An aspartate in a surface loop stands out at this site on 2-dehydro-3-deoxy-6-phosphogalactonate aldolase from Pseudomonadota: the starting nanobody meets it with a salt bridge, a backbone hydrogen bond and an aromatic ring. All structures and binding outcomes here are computed, and none is measured.

Target sequence: MTPDEALAHVGAVIDAGFDAVEIPLNSPQWEKSIPAIVDAYGDKALIGAGTVLKPEQVDTLARMGCQLIVTPNIHSEVIRRAVGYGMTVCPGCATATEAFTAIDAGAQALKIFPSSAFGPQYIKALKAVLPQDIPVFAVGGVTPENLAQWIDAGCAGAGLGSDLYRAGQ

Starting nanobody: EVQLVESGGGVVQPGGSLRLSCAASGFTLSSNAMSWVRQAPGKGPEWVSRIGPLFDGTYYADSVKGRFTISRDNSKNTLYLQMNSLRPEDTALYYCARWHPFREPDLSSSQGTLVTVSS

The predicted pose of the binder on its target:
Amino acid sequence: MTPDEALAHVGAVIDAGFDAVEIPLNSPQWEKSIPAIVDAYGDKALIGAGTVLKPEQVDTLARMGCQLIVTPNIHSEVIRRAVGYGMTVCPGCATATEAFTAIDAGAQALKIFPSSAFGPQYIKALKAVLPQDIPVFAVGGVTPENLAQWIDAGCAGAGLGSDLYRAGQ
Amino acid sequence: EVQLVESGGGVVQPGGSLRLSCAASGFTLSSNAMSWVRQAPGKGPEWVSRIGPLFDGTYYADSVKGRFTISRDNSKNTLYLQMNSLRPEDTALYYCARWHPFREPDLSSSQGTLVTVSS
Repeated sequence: MTPDEALAHVGAVIDAGFDAVEIPLNSPQWEKSIPAIVDAYGDKALIGAGTVLKPEQVDTLARMGCQLIVTPNIHSEVIRRAVGYGMTVCPGCATATEAFTAIDAGAQALKIFPSSAFGPQYIKALKAVLPQDIPVFAVGGVTPENLAQWIDAGCAGAGLGSDLYRAGQ
Repeated sequence: EVQLVESGGGVVQPGGSLRLSCAASGFTLSSNAMSWVRQAPGKGPEWVSRIGPLFDGTYYADSVKGRFTISRDNSKNTLYLQMNSLRPEDTALYYCARWHPFREPDLSSSQGTLVTVSS
């Protein structure tokens, strides 16, 4: 996705009512796209980076004004570094051990990925052992048509593609 | 146009409490990290507290930890600072600002709200 395509995409996502959007670091020219998007849309939505795998990427993103870090995995130093900069972190996990590891590192939210492989009942069961104040987002296989099932299971919202929908508007 | 309007300051005795408000317009408060900064007479600005965007947490300077609580009401687009167990050294002009890594807060766009703690 080019910088111009990324700007148009983010604009459409915000118009659709999403609270946060991420730009994957495996996308070309993310170093141009993210600052442009922060400048254009940072007042209206939380702008983040996805596929953040290395702690030094967090340093670069902080200087760009990015305030959301999304990871596909649990890397405690990525989480700690982002928290240290005052950024919001939503790391990807599947199991209780991964979730508690992320929480111990300072994560403020969790994504369960890929959620469709586990189903809404798995998320309900997992939330029973997690701290009540940690929001969980369903990501992977979530669509506008099935979103209600995930919310009914106790998700605070969902990721649809690289975008985050938060229940309760 | 981005505006931040502070209110709720006043004169209180040591040990007293005040609640400061910061009404935001022109941007979504919950999508931005926000901070309270204070400036005592004759001194430079001092960071007091920060709240992260959306579900993010709260952070405090050591001098106020345990006594001050930052919060927000997203339906009113308003930031708060609850100040308890106030001390004379808390006397200052208090500002709210958007917070960014590696950027200084812009305090020039508002007048702040004055808190005076004296017996």

Numbering runs sequentially along each chain, with no antibody scheme. That aspartate is target D43, held by binder F27, T28 and R98. Binder P53 and L54 cover target L46, binder F55 lies against target P135, F137 and R166, and binder W99 and F102 meet target Y85.

## Round 1: P53H+F55M

For P53H+F55M, predicted binding worsens sharply. The binder's proline rested on target L46 and its phenylalanine on target P135, F137 and R166. The variant cannot be placed reliably, so lost loop rigidity and lost aromatic packing both remain possible causes. The start remains the working design.

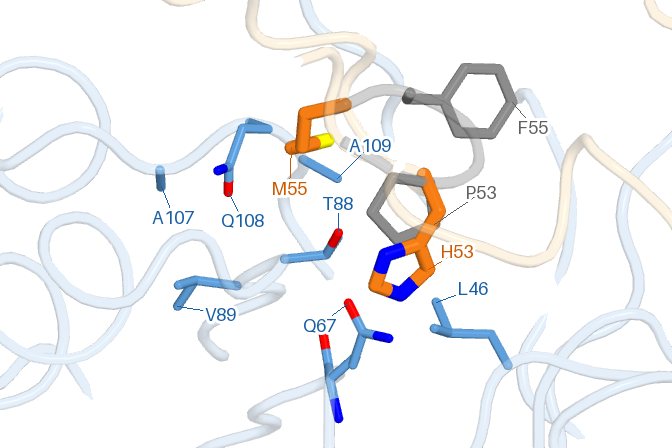
P53H+F55M is overlaid on the earlier pose, with old side chains gray, new ones orange, and target residues including L46, T88 and A109 blue. These views use one predicted model apiece and draw its polar contacts as dashes; some don't hold up in repeat predictions, and the text doesn't count them.

## Round 2: F55M+Y59L

The model gives F55M+Y59L severely impaired binding. Binder Y59 only grazed target Q108, whereas F55 covered a largely hydrophobic patch. No dependable pose emerges, but a second setback involving F55M suggests that a flexible methionine replaces the flat ring poorly.

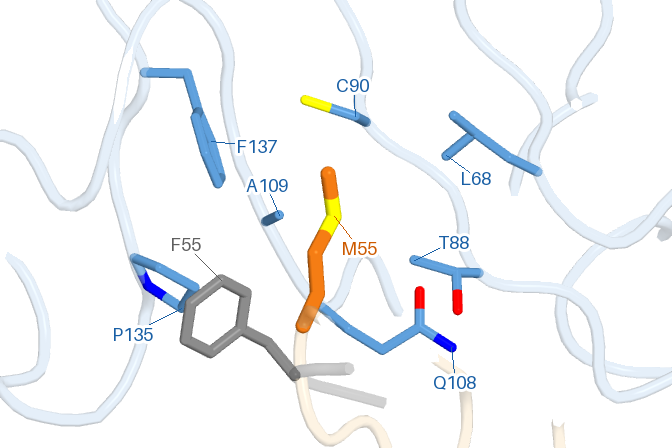
F55M is shown with target T88, A109, P135 and F137.

## Round 3: A33D+D56G

A33D+D56G loosens the binder's predicted grip. Binder A33 lay just within reach of target Q67, and binder D56 had no lasting partner. The new placement is uncertain; a carboxylate so near the interface may be costly, or glycine may slacken its loop.

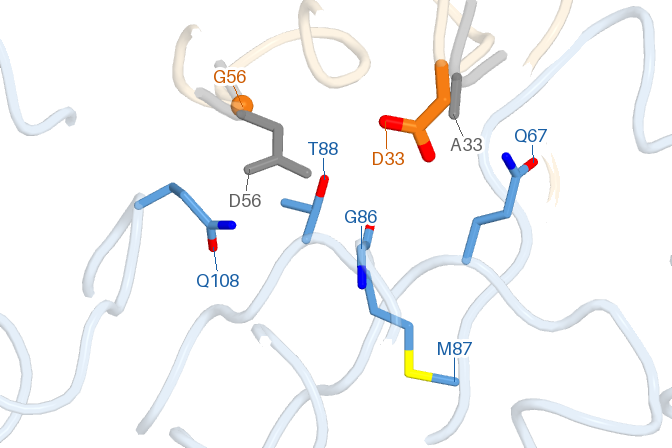
A33D+D56G appears beside target Q67, T88 and Q108.

## Round 4: S31K+A33D+D56S

With S31K+A33D+D56S, computed binding is far worse. Binder S31 sat against target A45, so two small residues at the interface become charged together. Aspartate at binder position 33 is again a suspect, though without a trustworthy pose the contacts cannot settle it.

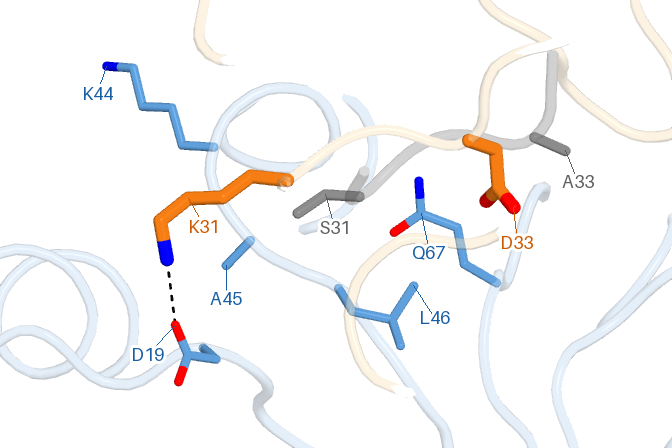
S31K+A33D is drawn with target D19, A45 and Q67.

## Round 5: P53G+F102I

The prediction for P53G+F102I is greatly impaired binding. Binder P53 touched target L46, while binder F102 leaned on target A62, R63 and Y85. The model finds no convincing arrangement. Glycine removes both a contact surface and a backbone restraint, which could account for the loss.

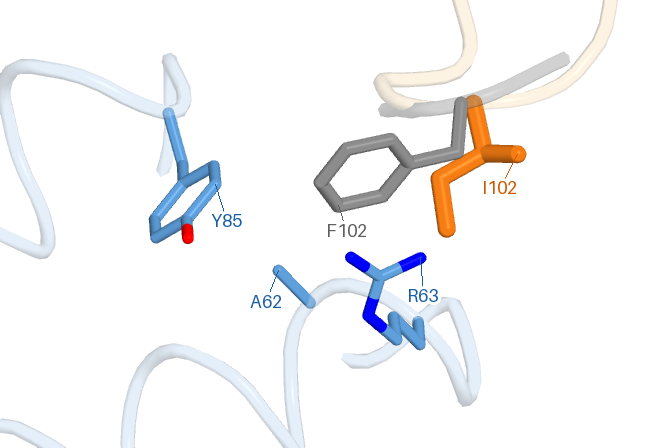
F102I is overlaid on the earlier pose by target A62, R63 and Y85.

## Round 6: T28I+N32R

T28I+N32R tightens the modelled grip. Binder I28 keeps the backbone hydrogen bond to target D43 and adds packing against target K44. Where binder N32 only brushed this loop, arginine reaches far enough to form a salt bridge with target D43 and a hydrogen bond to the backbone of target G42.

Binder S31 now bonds to that backbone too, and binder P53 gains packing and a backbone hydrogen bond with target T88. Either mutation could contribute, and both enter the working design.

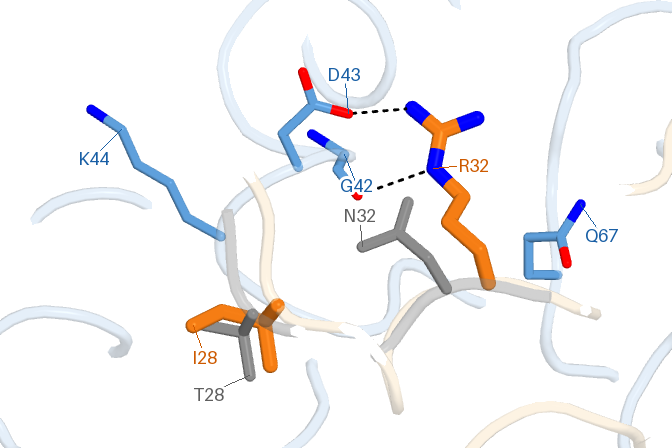
T28I+N32R is shown with target G42, D43 and K44.

## Round 7: I28D+P101W

After I28D+P101W, predicted binding falls steeply. Binder I28 lay along target D43 and K44, and binder P101 against target Y85. The variant has no reliable pose. Its new aspartate might repel target D43, and tryptophan might be too large for the proline's place.

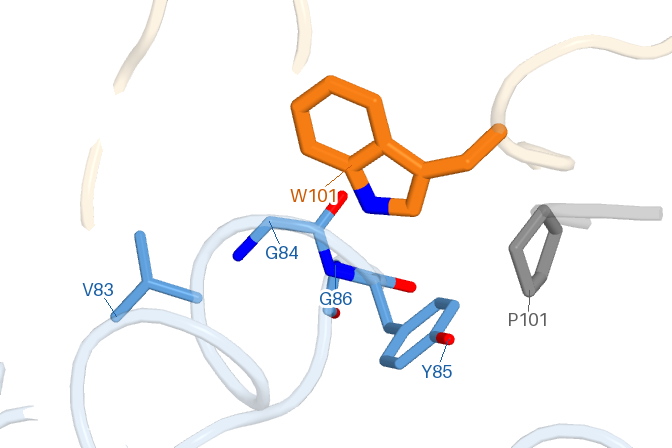
P101W is overlaid on the earlier pose near target V83, Y85 and G86.

## Round 8: L54T+G57A

The model returns much weaker binding for L54T+G57A. Binder L54 spanned target L46 and R166, with a backbone hydrogen bond to the latter, while binder G57 skimmed target Q108. The new contacts are unresolved, but the shorter, more polar threonine probably covers less of this surface.

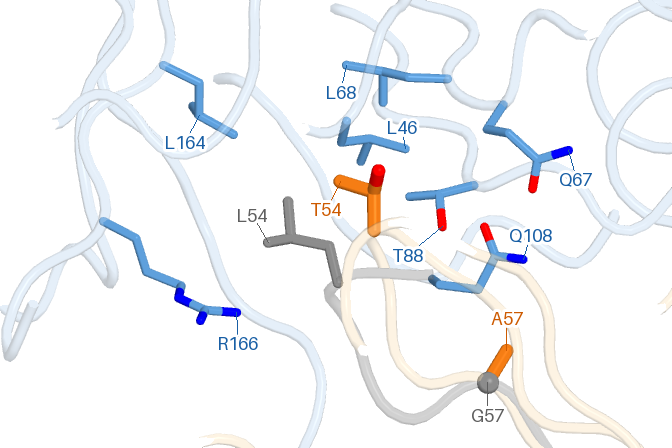
L54T+G57A is overlaid on the earlier pose with target L46, Q108 and R166.

## Round 9: S31Y+G57N

S31Y+G57N weakens the predicted hold. Binder Y31 touches target K44 and A45 but lacks serine's hydrogen bond to the target G42 backbone, and binder N57 settles against target Q108. The extra packing may not repay the lost bond or the loss of glycine's flexibility.

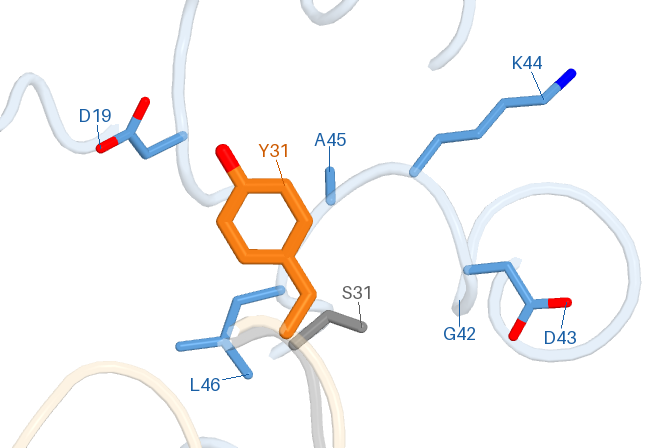
S31Y appears with target G42, K44 and A45.

## Round 10: L54M+F102T

For L54M+F102T, predicted binding improves. Binder M54 retains target L46 and R166 and extends to target D19, as a longer, unbranched chain can, although the backbone bond to R166 goes. Binder T102 meets the same target residues as phenylalanine did, so the ring seems dispensable there.

Elsewhere, binder W99 gains a backbone hydrogen bond to target Q67 and binder H100 reaches target G65, while binder P53 loses its bond to target T88. Both mutations are carried forward, their separate shares unknown.

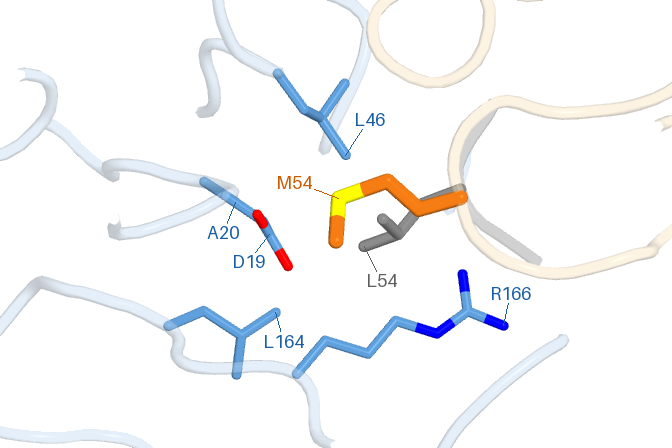
L54M is drawn among target D19, A20, L46 and R166.

## Round 11: G52K+F55I

The computed result for G52K+F55I is badly impaired binding. Binder G52 had no stable contact, whereas lysine lies against target M87 and T88 and bonds to the backbone of target G86 and M87. Binder I55 keeps the ring's neighbours and adds target Q108.

However, binder P53 leaves target T88 and binder M54 leaves target R166. The loop may be shifting to accommodate lysine, or isoleucine may fill the ring's space poorly. New contacts alone do not make a better fit.

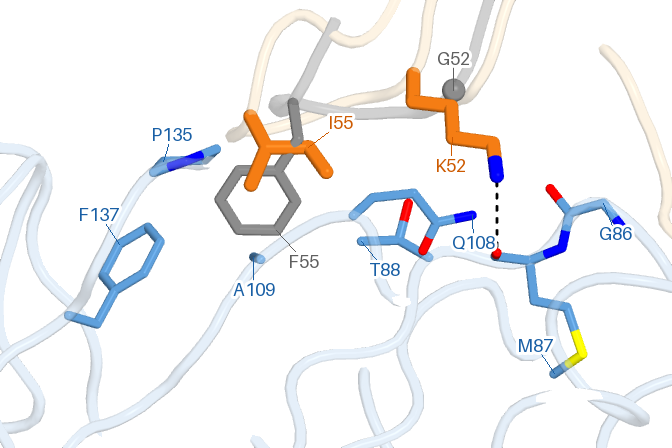
G52K+F55I is shown with target M87, T88, P135 and F137.

## Round 12: G52Y+P101L

G52Y+P101L greatly loosens the expected grip. Binder P101 rested on target A62 and Y85, and binder G52 had no regular partner. No clear docking is found. Bulk at position 52 is again plausible as a cause, as is losing proline's stiffness.

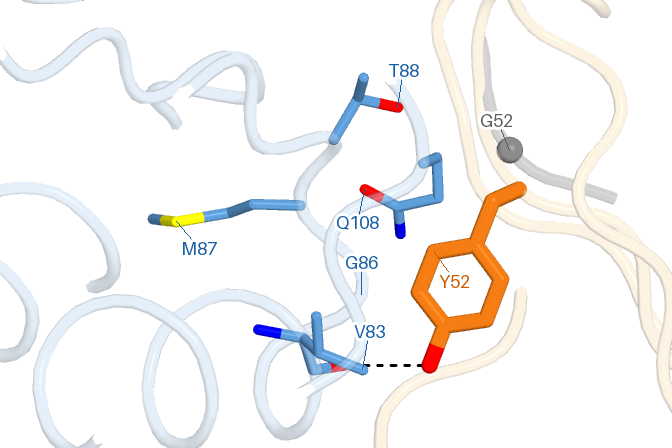
G52Y appears near target G86, M87 and T88.

## Round 13: I28M+G52R

With I28M+G52R, modelled binding is far poorer. Methionine could in principle keep binder I28's backbone bond to target D43, though the pose is too uncertain to check. Three large replacements for binder G52 have now fared badly, each with a different companion, suggesting a need for glycine's size or backbone freedom.

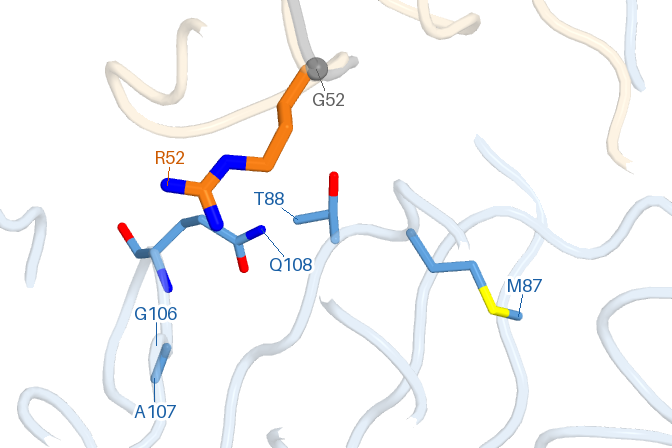
G52R is overlaid on the earlier pose beside target M87, T88 and Q108.

## Round 14: R32Y+M54L+T102F

The model predicts heavily impaired binding for R32Y+M54L+T102F. Tyrosine cannot reproduce binder R32's salt bridge to target D43, and no credible pose remains. The other two mutations simply restore the round 6 design, which did dock, so the evidence points toward R32Y.

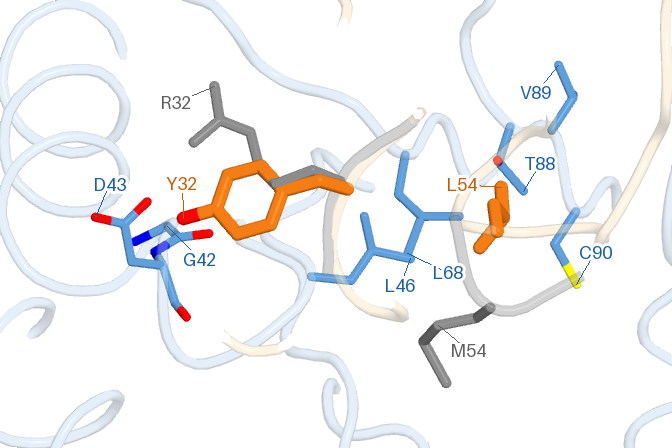
R32Y+M54L is overlaid on the earlier pose with target G42, D43 and L46.

## Round 15: S31V+W99L+T102I

S31V+W99L+T102I strengthens the predicted hold. Binder V31 trades serine's hydrogen bond to target G42 for packing along target D43, K44, A45 and L46, a stretch that seems to suit a compact hydrophobic group. Binder L99 keeps the backbone bond to target Q67 while giving up tryptophan's bond to the target Y85 backbone. Binder I102 still meets target A62, R63 and Y85, which makes P53G the likelier culprit in round 5.

Binder R50 gains a bond to the target V83 backbone, binder P53 recovers its bond to target T88, and binder P101 reaches target G65. All three mutations join the working design.

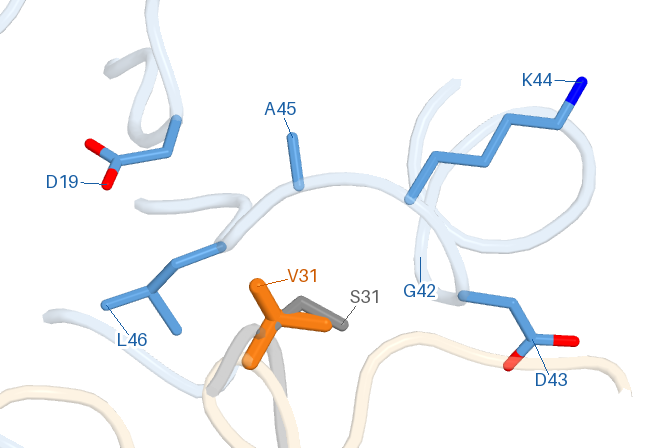
S31V is drawn with target D43, K44, A45 and L46.

## Round 16: V31K+M54L

For V31K+M54L, predicted binding drops a long way. Binder K31 makes a salt bridge with target D19 and bonds to the target K44 backbone, but abandons target D43 and L46. Binder L54 loses target A20 and R166. Although binder D56 picks up target T88, the backbone bonds from binder A33 to target Q67 and from binder P53 to target T88 disappear. The new polar contacts apparently cannot replace the close fit.

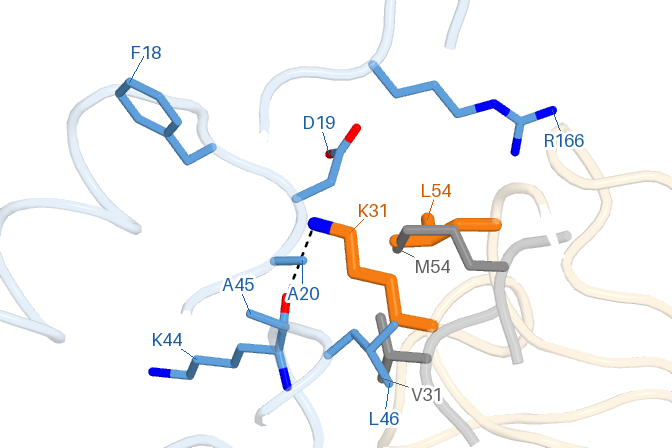
V31K+M54L appears with target D19, A20, K44, L46 and R166.

## Round 17: G26R+M54E+Y59N

The calculation for G26R+M54E+Y59N gives far weaker binding. Binder G26 scarcely reached target D43, but binder Y59 touched target V83 and hydrogen-bonded to target Q108. Glutamate also brings negative charge to where binder M54 met target D19, A20 and L46. That mismatch or the lost tyrosine could be responsible; the geometry is undetermined.

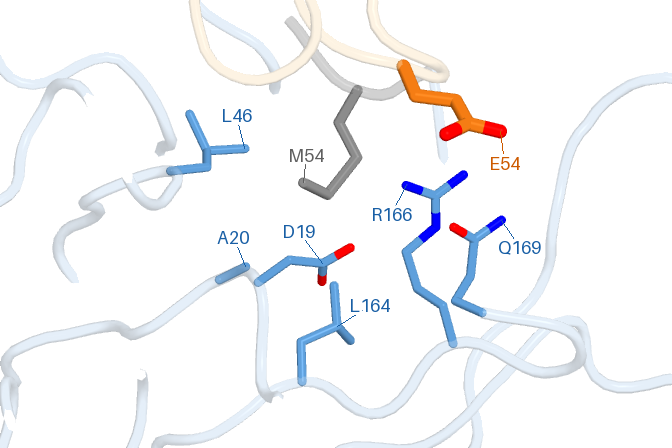
M54E is overlaid on the earlier pose among target D19, L46 and R166.

## Round 18: F55N+R98S

F55N+R98S drastically loosens the computed grip. The binder gives up both its ring against target P135 and F137 and one salt bridge to target D43. The variant finds no well-defined position, and either loss might suffice. The working design stays as it was.

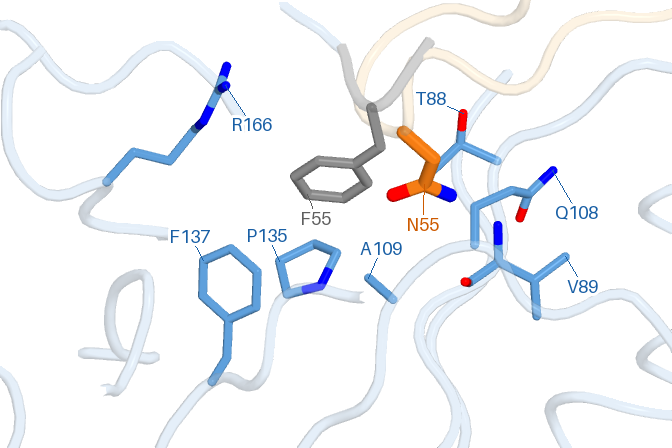
F55N is overlaid on the earlier pose by target A109, P135 and F137.

## What this target wants

The best design comes from round 15 and differs from the start by T28I+S31V+N32R+L54M+W99L+F102I. Its predicted binding is far better than the start's, with moderate confidence in the modelled interface.

Final sequence: EVQLVESGGGVVQPGGSLRLSCAASGFILSVRAMSWVRQAPGKGPEWVSRIGPMFDGTYYADSVKGRFTISRDNSKNTLYLQMNSLRPEDTALYYCARLHPIREPDLSSSQGTLVTVSS

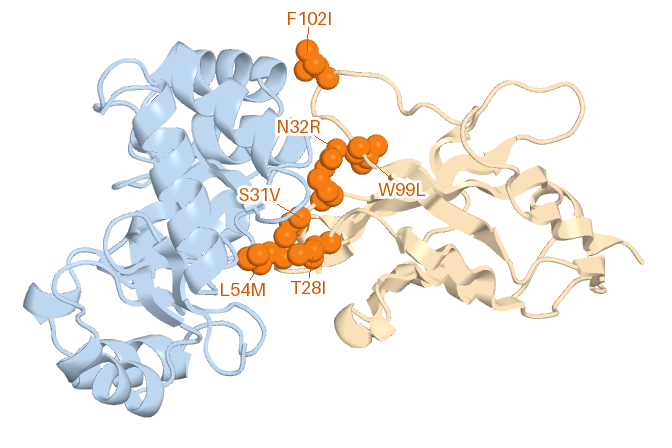
The final complex shows the target in pale blue and the binder in pale orange, with side chains that differ from the start as orange spheres.

Around target D43, the predictions favor arginines at binder positions 32 and 98, supported by F27 and the branched hydrophobic side chains of I28 and V31. Across target L46, T88, P135, F137 and R166, they favor a binder loop with glycine at 52, proline at 53, methionine at 54 and phenylalanine at 55. Near target A62 and Y85, binder P101 is best retained, while position 102 accepts smaller side chains than phenylalanine. Binder positions 33 and 99 hold target Q67 through their backbones, with alanine and leucine sufficient.

Because mutations came in groups, these individual preferences are inferences. With that caution, the predictions favor avoiding bulk at binder position 52, charge at 28, 31 or 33, polar residues at 54, and any loss of the ring at 55 or of the salt bridges to target D43.